The target was the effector-associated constant component EACC1 from Nocardia.

Target sequence: MREQMEFTVVEVGADPERLSWDSDLLLAELRELDFDDIGRPTGGPASARTRAGDVTAVASIIAIVSSPAVTQAAIEVVKSWLTRRDHGVVRVKLDDDEIEIPVASTDEKRKLLAAFLARHRAPNHGKT

Starting binder sequence: SPEEEYEENLELLEMAIDNLKEYLEEGAKNEEAMNYIKELVTIMYDLMIEMGMETEEIKELARRVHKAKDFDEMKEAAEELLEAVEEEIEKHEQ

Folding the sequences together gives this model.
């Protein structure tokens, strides 16, 4: 059964350019998963980009998924990605259901970020 | 405690700096490596904000890393960012 997932990055106080950084990186991580399709809505982001200031900025990613395992993996990718961010939430919509995944607590964030940085060192820098 | 939080954030910032330096010197130049460099810059930028050390120069350099079209442009911006970040750390160490 093919379902649609929508990931909406919501950042209060962020300018549209910062939102673009974050959404590009989230999309890059999500593309590693075995979705049937994933990308940006071609017309949607224009309506979310306002010059009204720093109230709220949003960017969306749309994916087609046919496996509950991939759906759950995507939620874990979003959670992990959020541990490396200072602000924001990601709303995940699966057909008619929606959840909001917030930034991790400060203590959890530091521990997870340290583990991420330790694991992702450049492997060939003079060590072997 | 506030002192412990600062020290923990600084440790994370220094880890990200070291990782970025290693990737710029020794890493691959492919799209995966470039995405990771952008991730490190985002992490560094957010830590700088949390530590109260954000400057307009650091913001603009982080922007340049994200906008870079190829590895050479990205490396140039990232090296300038590293210099600016390390200078701010020294100012705040008093």
């Amino acid at each position: 059964m093919r379902e649609q997932m929508e990931f909406t990055v919501v950042e209060v106080g962020a300018d549209p350019e910062r939102l673009s950084w974050d959404s590009d990186l989230l999309l890059a991580e999500l593309r590693e998963l075995d979705f049937d399709d994933i990308g940006r809505p071609t017309g949607g982001p224009a309506s979310a980009r306002t010059r009204a200031g720093d109230v709220t900025a949003v960017a969306s990613i749309i994916a087609i998924v046919s496996s509950p395992a991939v759906t759950q993996a995507a939620i874990e990718v979003v959670k992990s990605w959020l541990t490396r961010r200072d602000h924001g939430v990601v709303r995940v919509k699966l057909d008619d259901d929606e959840i909001e995944i917030p930034v991790a607590s400060t203590d959890e964030k530091r521990k997870l970020l340290a583990a991420f940085l330790a694991r992702h060192r450049a492997p060939n820098h003079g060590k072997t | 405690s506030p002192e412990e939080e600062y020290e923990e954030n600084l440790e994370l910032l220094e880890m990200a700096i070291d990782n970025l330096k290693e990737y710029l010197e020794e890493g691959a130049k492919n799209e995966e490596a470039m995405n990771y460099i952008k991730e490190l810059v985002t992490i560094m930028y957010d830590l700088m904000i949390e530590m109260g050390m954000e400057t307009e120069e650091i913001k603009e350099l982080a922007r340049r890393v994200h906008k870079a079209k190829d590895f050479d442009e990205m490396k140039e911006a990232a090296e300038e960012l590293l210099e600016a970040v390390e200078e701010e750390i020294e100012k705040h160490e008093q």

The structures and binding effects here are predictions, not measurements, and may be mistaken.

The first candidate made two changes to the starting design, N19Y and I43L, and came out far behind in the prediction. On the binder's first helix, N19 had hydrogen bonded to the backbone of target L117 and rested against R121. On its second helix, I43 had packed against the target's L113 and F116. Tyrosine may have been too long to keep that bond, and leucine branches differently from isoleucine, but the candidate could not be placed reliably on the target. The starting design remained the baseline, the best so far.

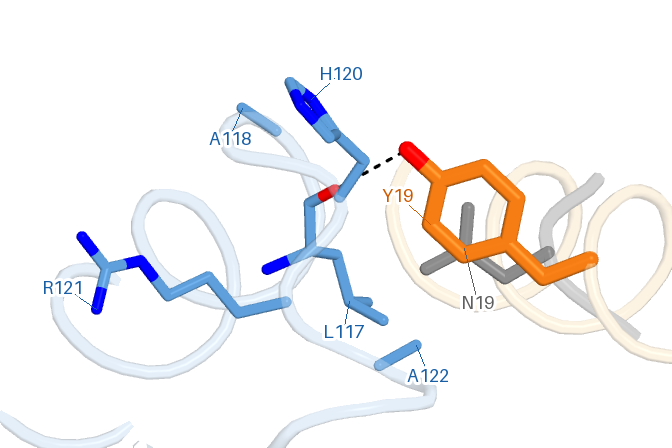
N19Y near target L117, H120 and R121, with the old side chain in gray, the new one in orange and target residues in blue. The close-ups each come from a single predicted structure, whose polar contacts are dashed; a bond that most other predictions lack is treated as absent in the text.

E26F with Y36I was expected to hurt binding. Binder E26 had only grazed target N124, whereas Y36, on the second helix, had lain against the target's F116 and H120 and hydrogen bonded to the H120 backbone. A short, branched isoleucine might have covered that patch poorly, though no dependable pose emerged to show it.

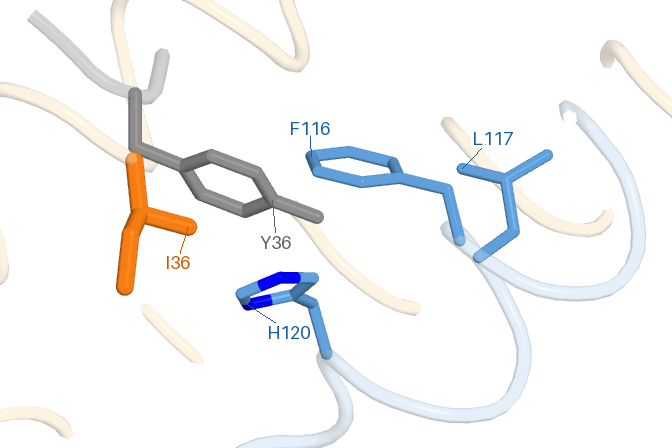
Y36I beside target F116, L117 and H120.

Combining Y23D, K38Y, I43T and E50R gave a much poorer predicted binder. Y23 had packed against target R121 and A122, K38 had brushed L25, and E50 had formed salt bridges with K109 and R110. The changes removed an aromatic ring at 23, put a polar group into the hydrophobic contact at 43 and set a positive charge beside two others at 50. Any of these could explain why the binder found no convincing position.

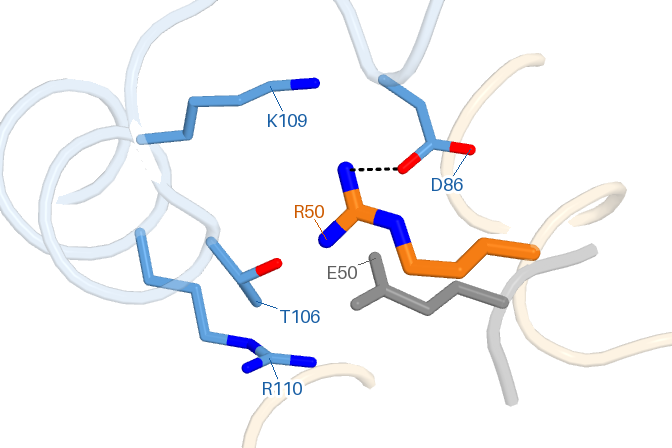
E50R among target D86, K109 and R110.

E5K and K38I together fell far behind in the prediction. E5, near the start of the first helix, had rested against target R110, so a lysine there may have been repelled. K38 had little contact to lose, but with the binding pose uncertain, its replacement could not be ruled out as a cause.

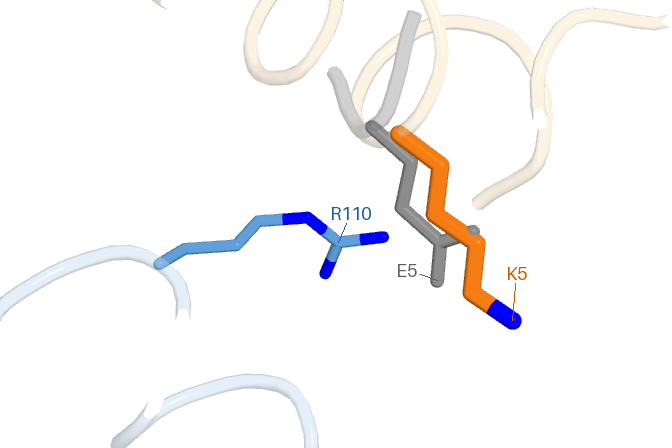
E5K next to target R110.

Two tyrosines on the second helix, D46Y and E50Y, were expected to hurt a great deal. D46 had paired with target R18, and E50 with K109 and R110. Both acids also sat near the target's acidic D86, yet neutralizing them left no reliable pose. Losing the salt bridges, or fitting in two large rings, probably cost more than any repulsion relieved.

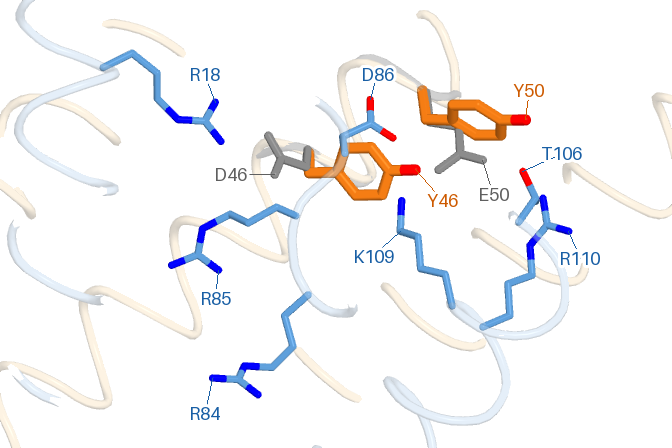
D46Y and E50Y overlaid on the earlier design's pose, near target R18, D86, K109 and R110.

The candidate carrying E39R and D46A was a far poorer predicted binder. E39, on the second helix, had formed salt bridges with target R84 and R85 and leaned on F116, despite the nearby negative charge of E29. Arginine would have faced two residues of its own charge, while alanine at 46 could not pair with R18. The model offered no trustworthy arrangement for the complex.

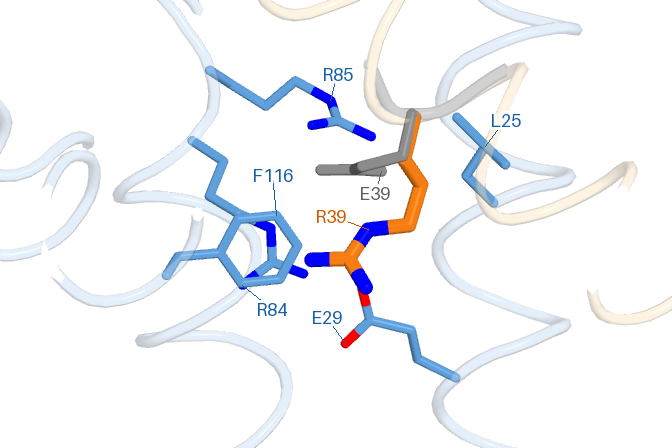
E39R overlaid on the earlier design's pose, near target E29, R84, R85 and F116.

Y36F plus E39N came out far behind in the prediction. Phenylalanine kept the ring at 36 but lacked the hydroxyl for bonding to target H120, and asparagine was shorter than E39 and uncharged. The pose was again unresolved, with loss of the pairing to target R84 and R85 one plausible reason.

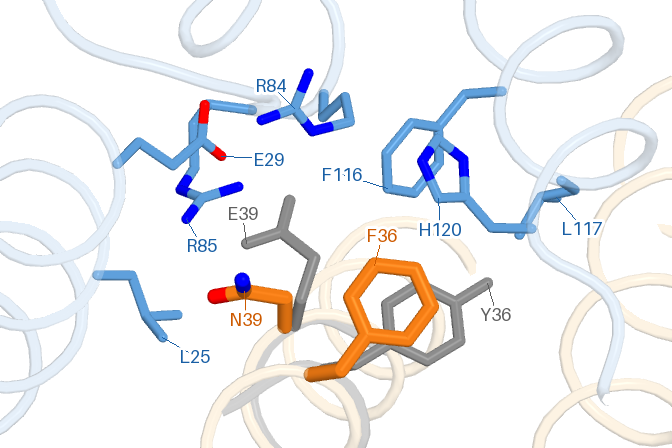
E39N and Y36F overlaid on the earlier design's pose, near target R84, R85, F116 and H120.

E26A, D46E, I49V and K67N were together expected to hurt. The longer acid at 46 traded target R18 for a salt bridge with R85 and came close to the negative charges of E11 and D22. On the third helix, N67 only grazed target E17, where lysine had formed a salt bridge. Neither A26 nor V49 held a contact. Binder E39 gained packing against L25, and Y45 against R18, but this apparently did not offset the poorer charge matching.

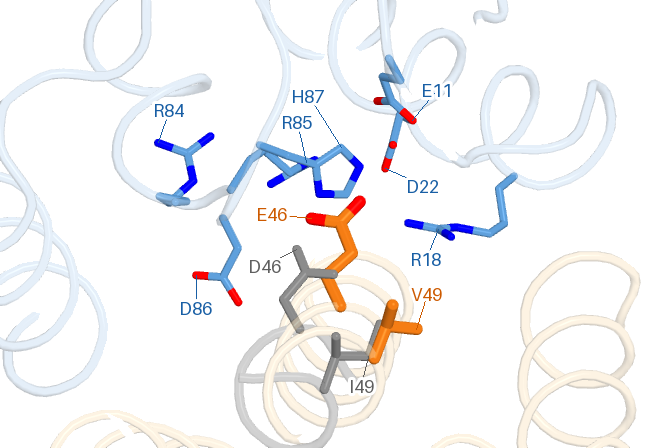
D46E and I49V near target E11, R18, D22 and R85.

Pairing Y36F with E39F made a much poorer predicted binder, with no settled pose. A ring at 39 might have suited target F116, but it offered no charge to R84 and R85. Since Y36F was present here as well, the two effects could not be separated.

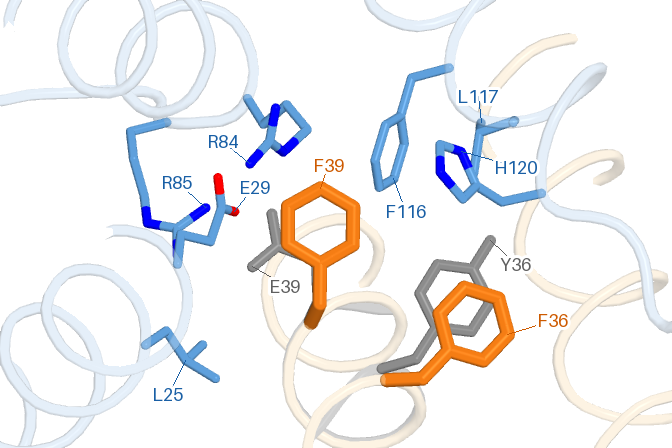
E39F and Y36F overlaid on the earlier design's pose, near target R84, R85, F116 and H120.

With N35Q and E39D, the design landed far behind in the prediction and could not be positioned with confidence. N35 had only skimmed target L25 and A28. Aspartate preserved the charge at 39 while shortening the side chain by one carbon, which suggested that reach mattered too, although N35Q may have contributed.

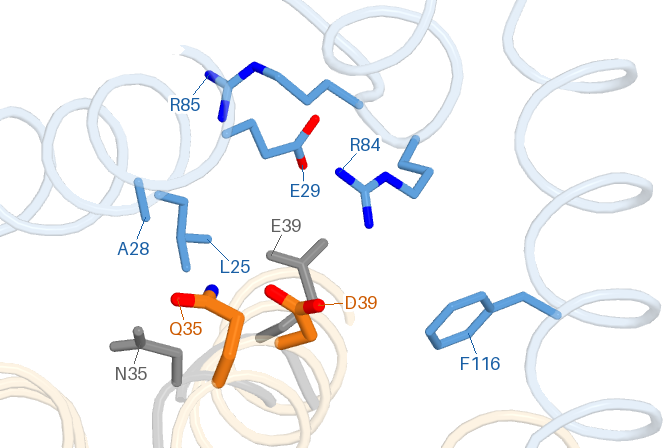
E39D and N35Q near target L25, A28, R84 and R85.

The set E22D, E26L, E39S and I43K was expected to hurt badly. E22 had packed against target A122, while E26 had been peripheral. Serine removed the acid facing R84 and R85, and lysine brought a charge to the hydrophobic pair L113 and F116. Those two changes seemed the likeliest culprits, though there was no reliable complex to inspect.

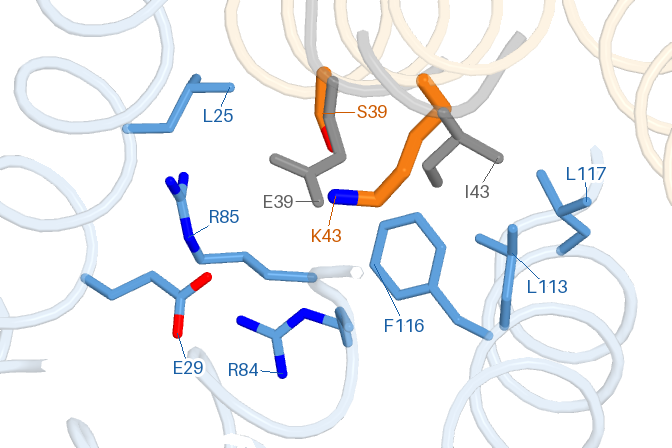
I43K and E39S near target R84, R85, L113 and F116.

A16G, E39G, L40M and E50G yielded a far poorer predicted binder whose placement was uncertain. A16 had packed against target L117, which L40 had touched lightly. The glycines stripped away that alanine contact and the salt bridges of both glutamates, and their flexibility may also have loosened the helices.

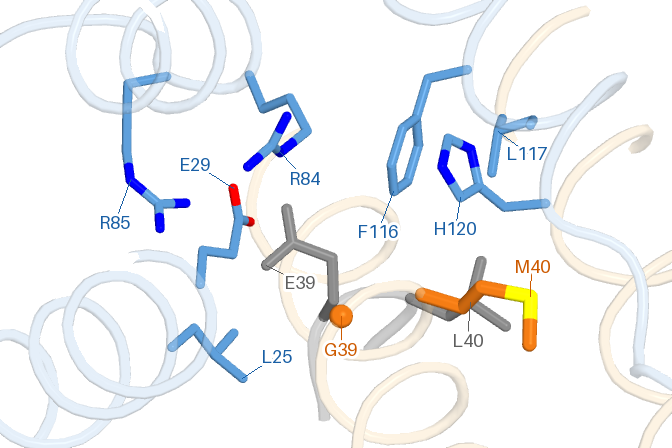
E39G and L40M near target R84, R85, F116 and L117.

E8A and I17R, both on the first helix, came out far ahead in the prediction. E8 had packed against target R110 and formed a salt bridge with it, whereas alanine only brushed it. Binder position 17 had no lasting target contact before or after. The contacts did not explain the gain, and neither change was tested alone. Both were carried into the new baseline.

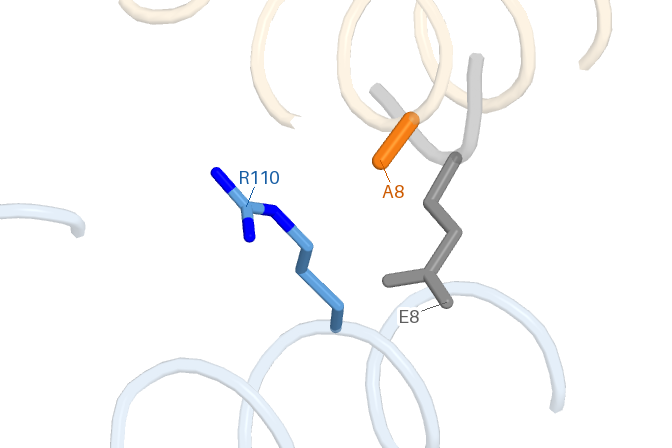
E8A beside target R110.

Adding E5K and Y23T to that baseline was expected to hurt. In the baseline's pose, E5 only grazed target R110 and Y23 held no steady contact. K5 lost even that light touch, T23 just reached A122 and P123, and binder M15 lost its packing against A114. Both candidates containing E5K had now fallen behind, consistent with lysine being unwelcome near R110.

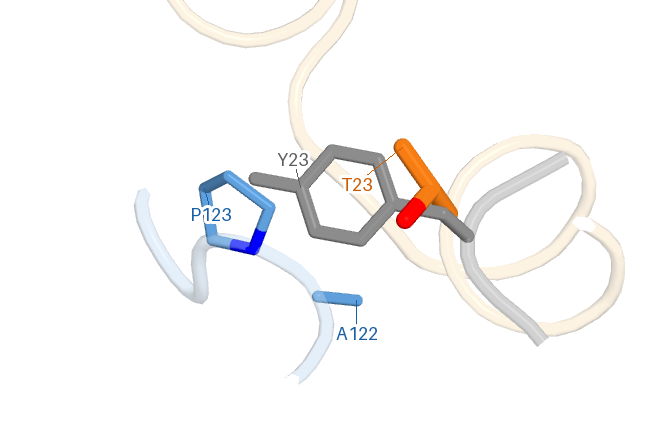
Y23T near target A122 and P123.

Y23W with E26A produced a better predicted binder. Where tyrosine had made no lasting contact, tryptophan packed along the target loop at R121, A122 and P123 and hydrogen bonded to the backbone of H120. Its broad ring system and NH donor seemed well suited to this loop. Position 26 remained at the fringe, so W23 was the likelier source of the gain, though it was not isolated. This candidate became the baseline.

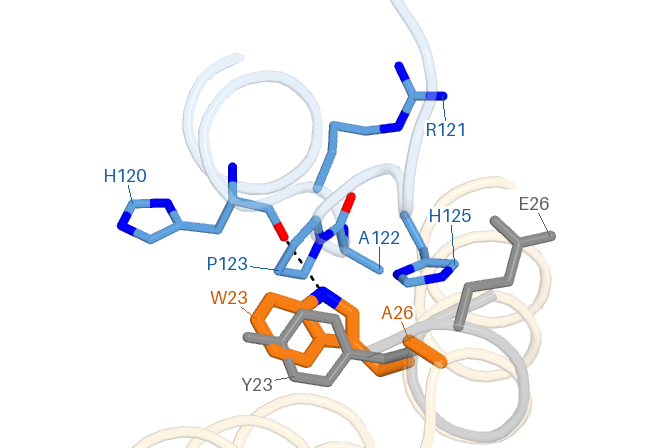
Y23W and E26A along target H120, R121, A122 and P123.

A16G and Y45M put the design far behind in the prediction. Glycine barely reached target L117, against which alanine had packed, and methionine lost the contact that Y45 had made from the second helix to target W21. Binder R63 picked up packing against W21, but this apparently could not replace the lost nonpolar contacts.

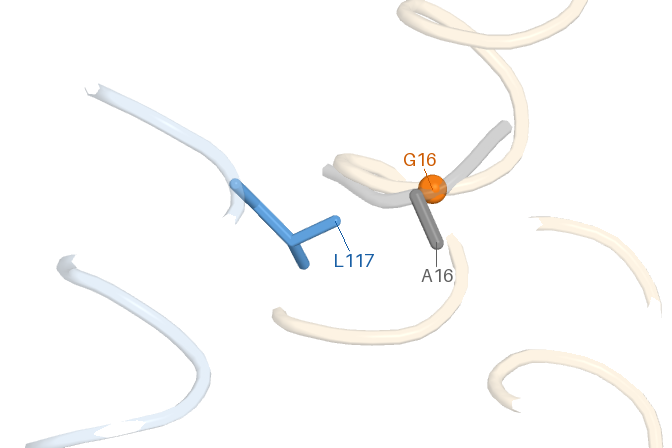
A16G next to target L117.

On the third helix, R63V and K67R came out about level in the prediction. Valine gave up the salt bridge from R63 to target E17, but still packed against E17 and added W21. R67 kept the salt bridge that lysine had made to E17. The loss and gain may have cancelled, and the baseline stayed as it was.

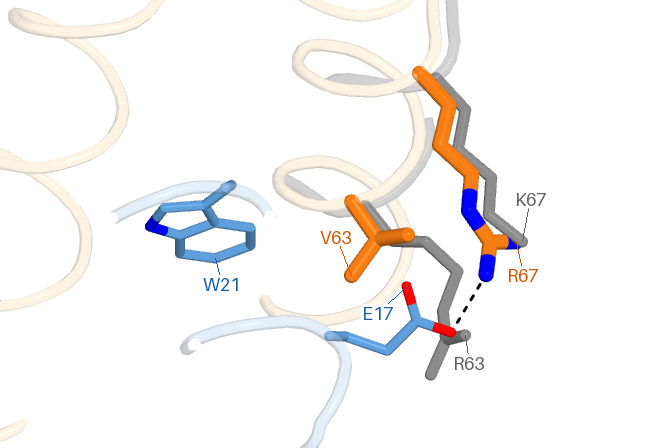
R63V and K67R beside target E17 and W21.

A28L, Y36M, R63D and K67R were together expected to help. L28, in a binder loop, reached target P123, which alanine had not contacted steadily. M36 kept the packing against F116 and H120 without the backbone hydrogen bond, so tyrosine was evidently not essential. D63 packed against E17 and W21 and hydrogen bonded to W21, and binder H66 gained contact with L25. The added contacts may have outweighed the like charges of D63 and E17 and the loss of both salt bridges to E17, as R67 no longer touched it steadily. All four changes were kept.

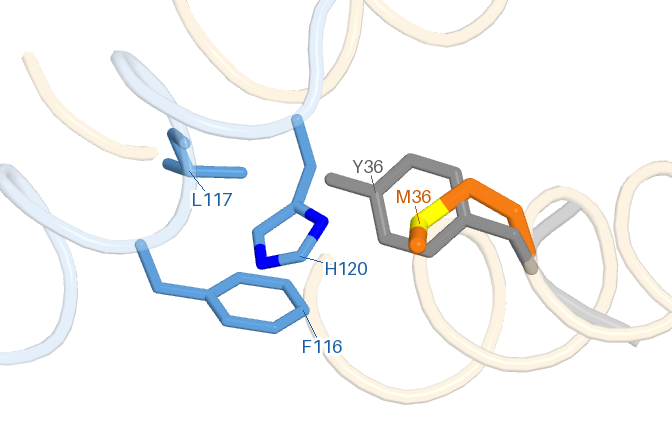
Y36M beside target F116, L117 and H120.

That candidate was the best overall and a far better predicted binder than the start, with a confidently modelled interface. It carried E8A, I17R, Y23W, E26A, A28L, Y36M, R63D and K67R.

Final binder sequence: SPEEEYEANLELLEMARDNLKEWLEAGLKNEEAMNMIKELVTIMYDLMIEMGMETEEIKELADRVHRAKDFDEMKEAAEELLEAVEEEIEKHEQ

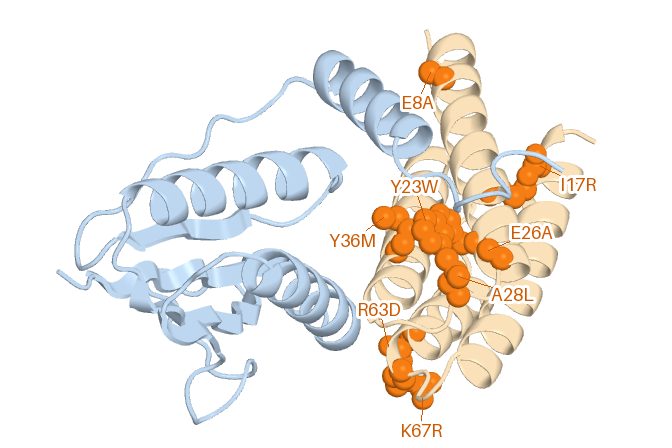
The final complex, with the target in pale blue, the binder in pale orange and side chains that differ from the start as orange spheres.

Because changes always came in groups, the lessons for single positions remained inferences. The predictions favored nonpolar side chains along the target helix bearing L113, A114, F116 and L117, supplied by binder L12, M15, A16, M36 and I43. Binder N9 and N19 added hydrogen bonds to target R110 and the L117 backbone. The target's H120 to P123 loop suited a large aromatic at 23 with a leucine at 28, while target W21 was covered by binder Y45, A62, D63 and H66.

The predictions also favored acids facing the target's arginines, especially a glutamate at 39 for R84 and R85 and an aspartate at 46 for R18. Every candidate that replaced E39, I43, D46 or E50 fell behind, as did those with lysine at 5 or glycine at 16, making these the changes to avoid. The salt bridges from binder positions 8, 63 and 67 appeared dispensable.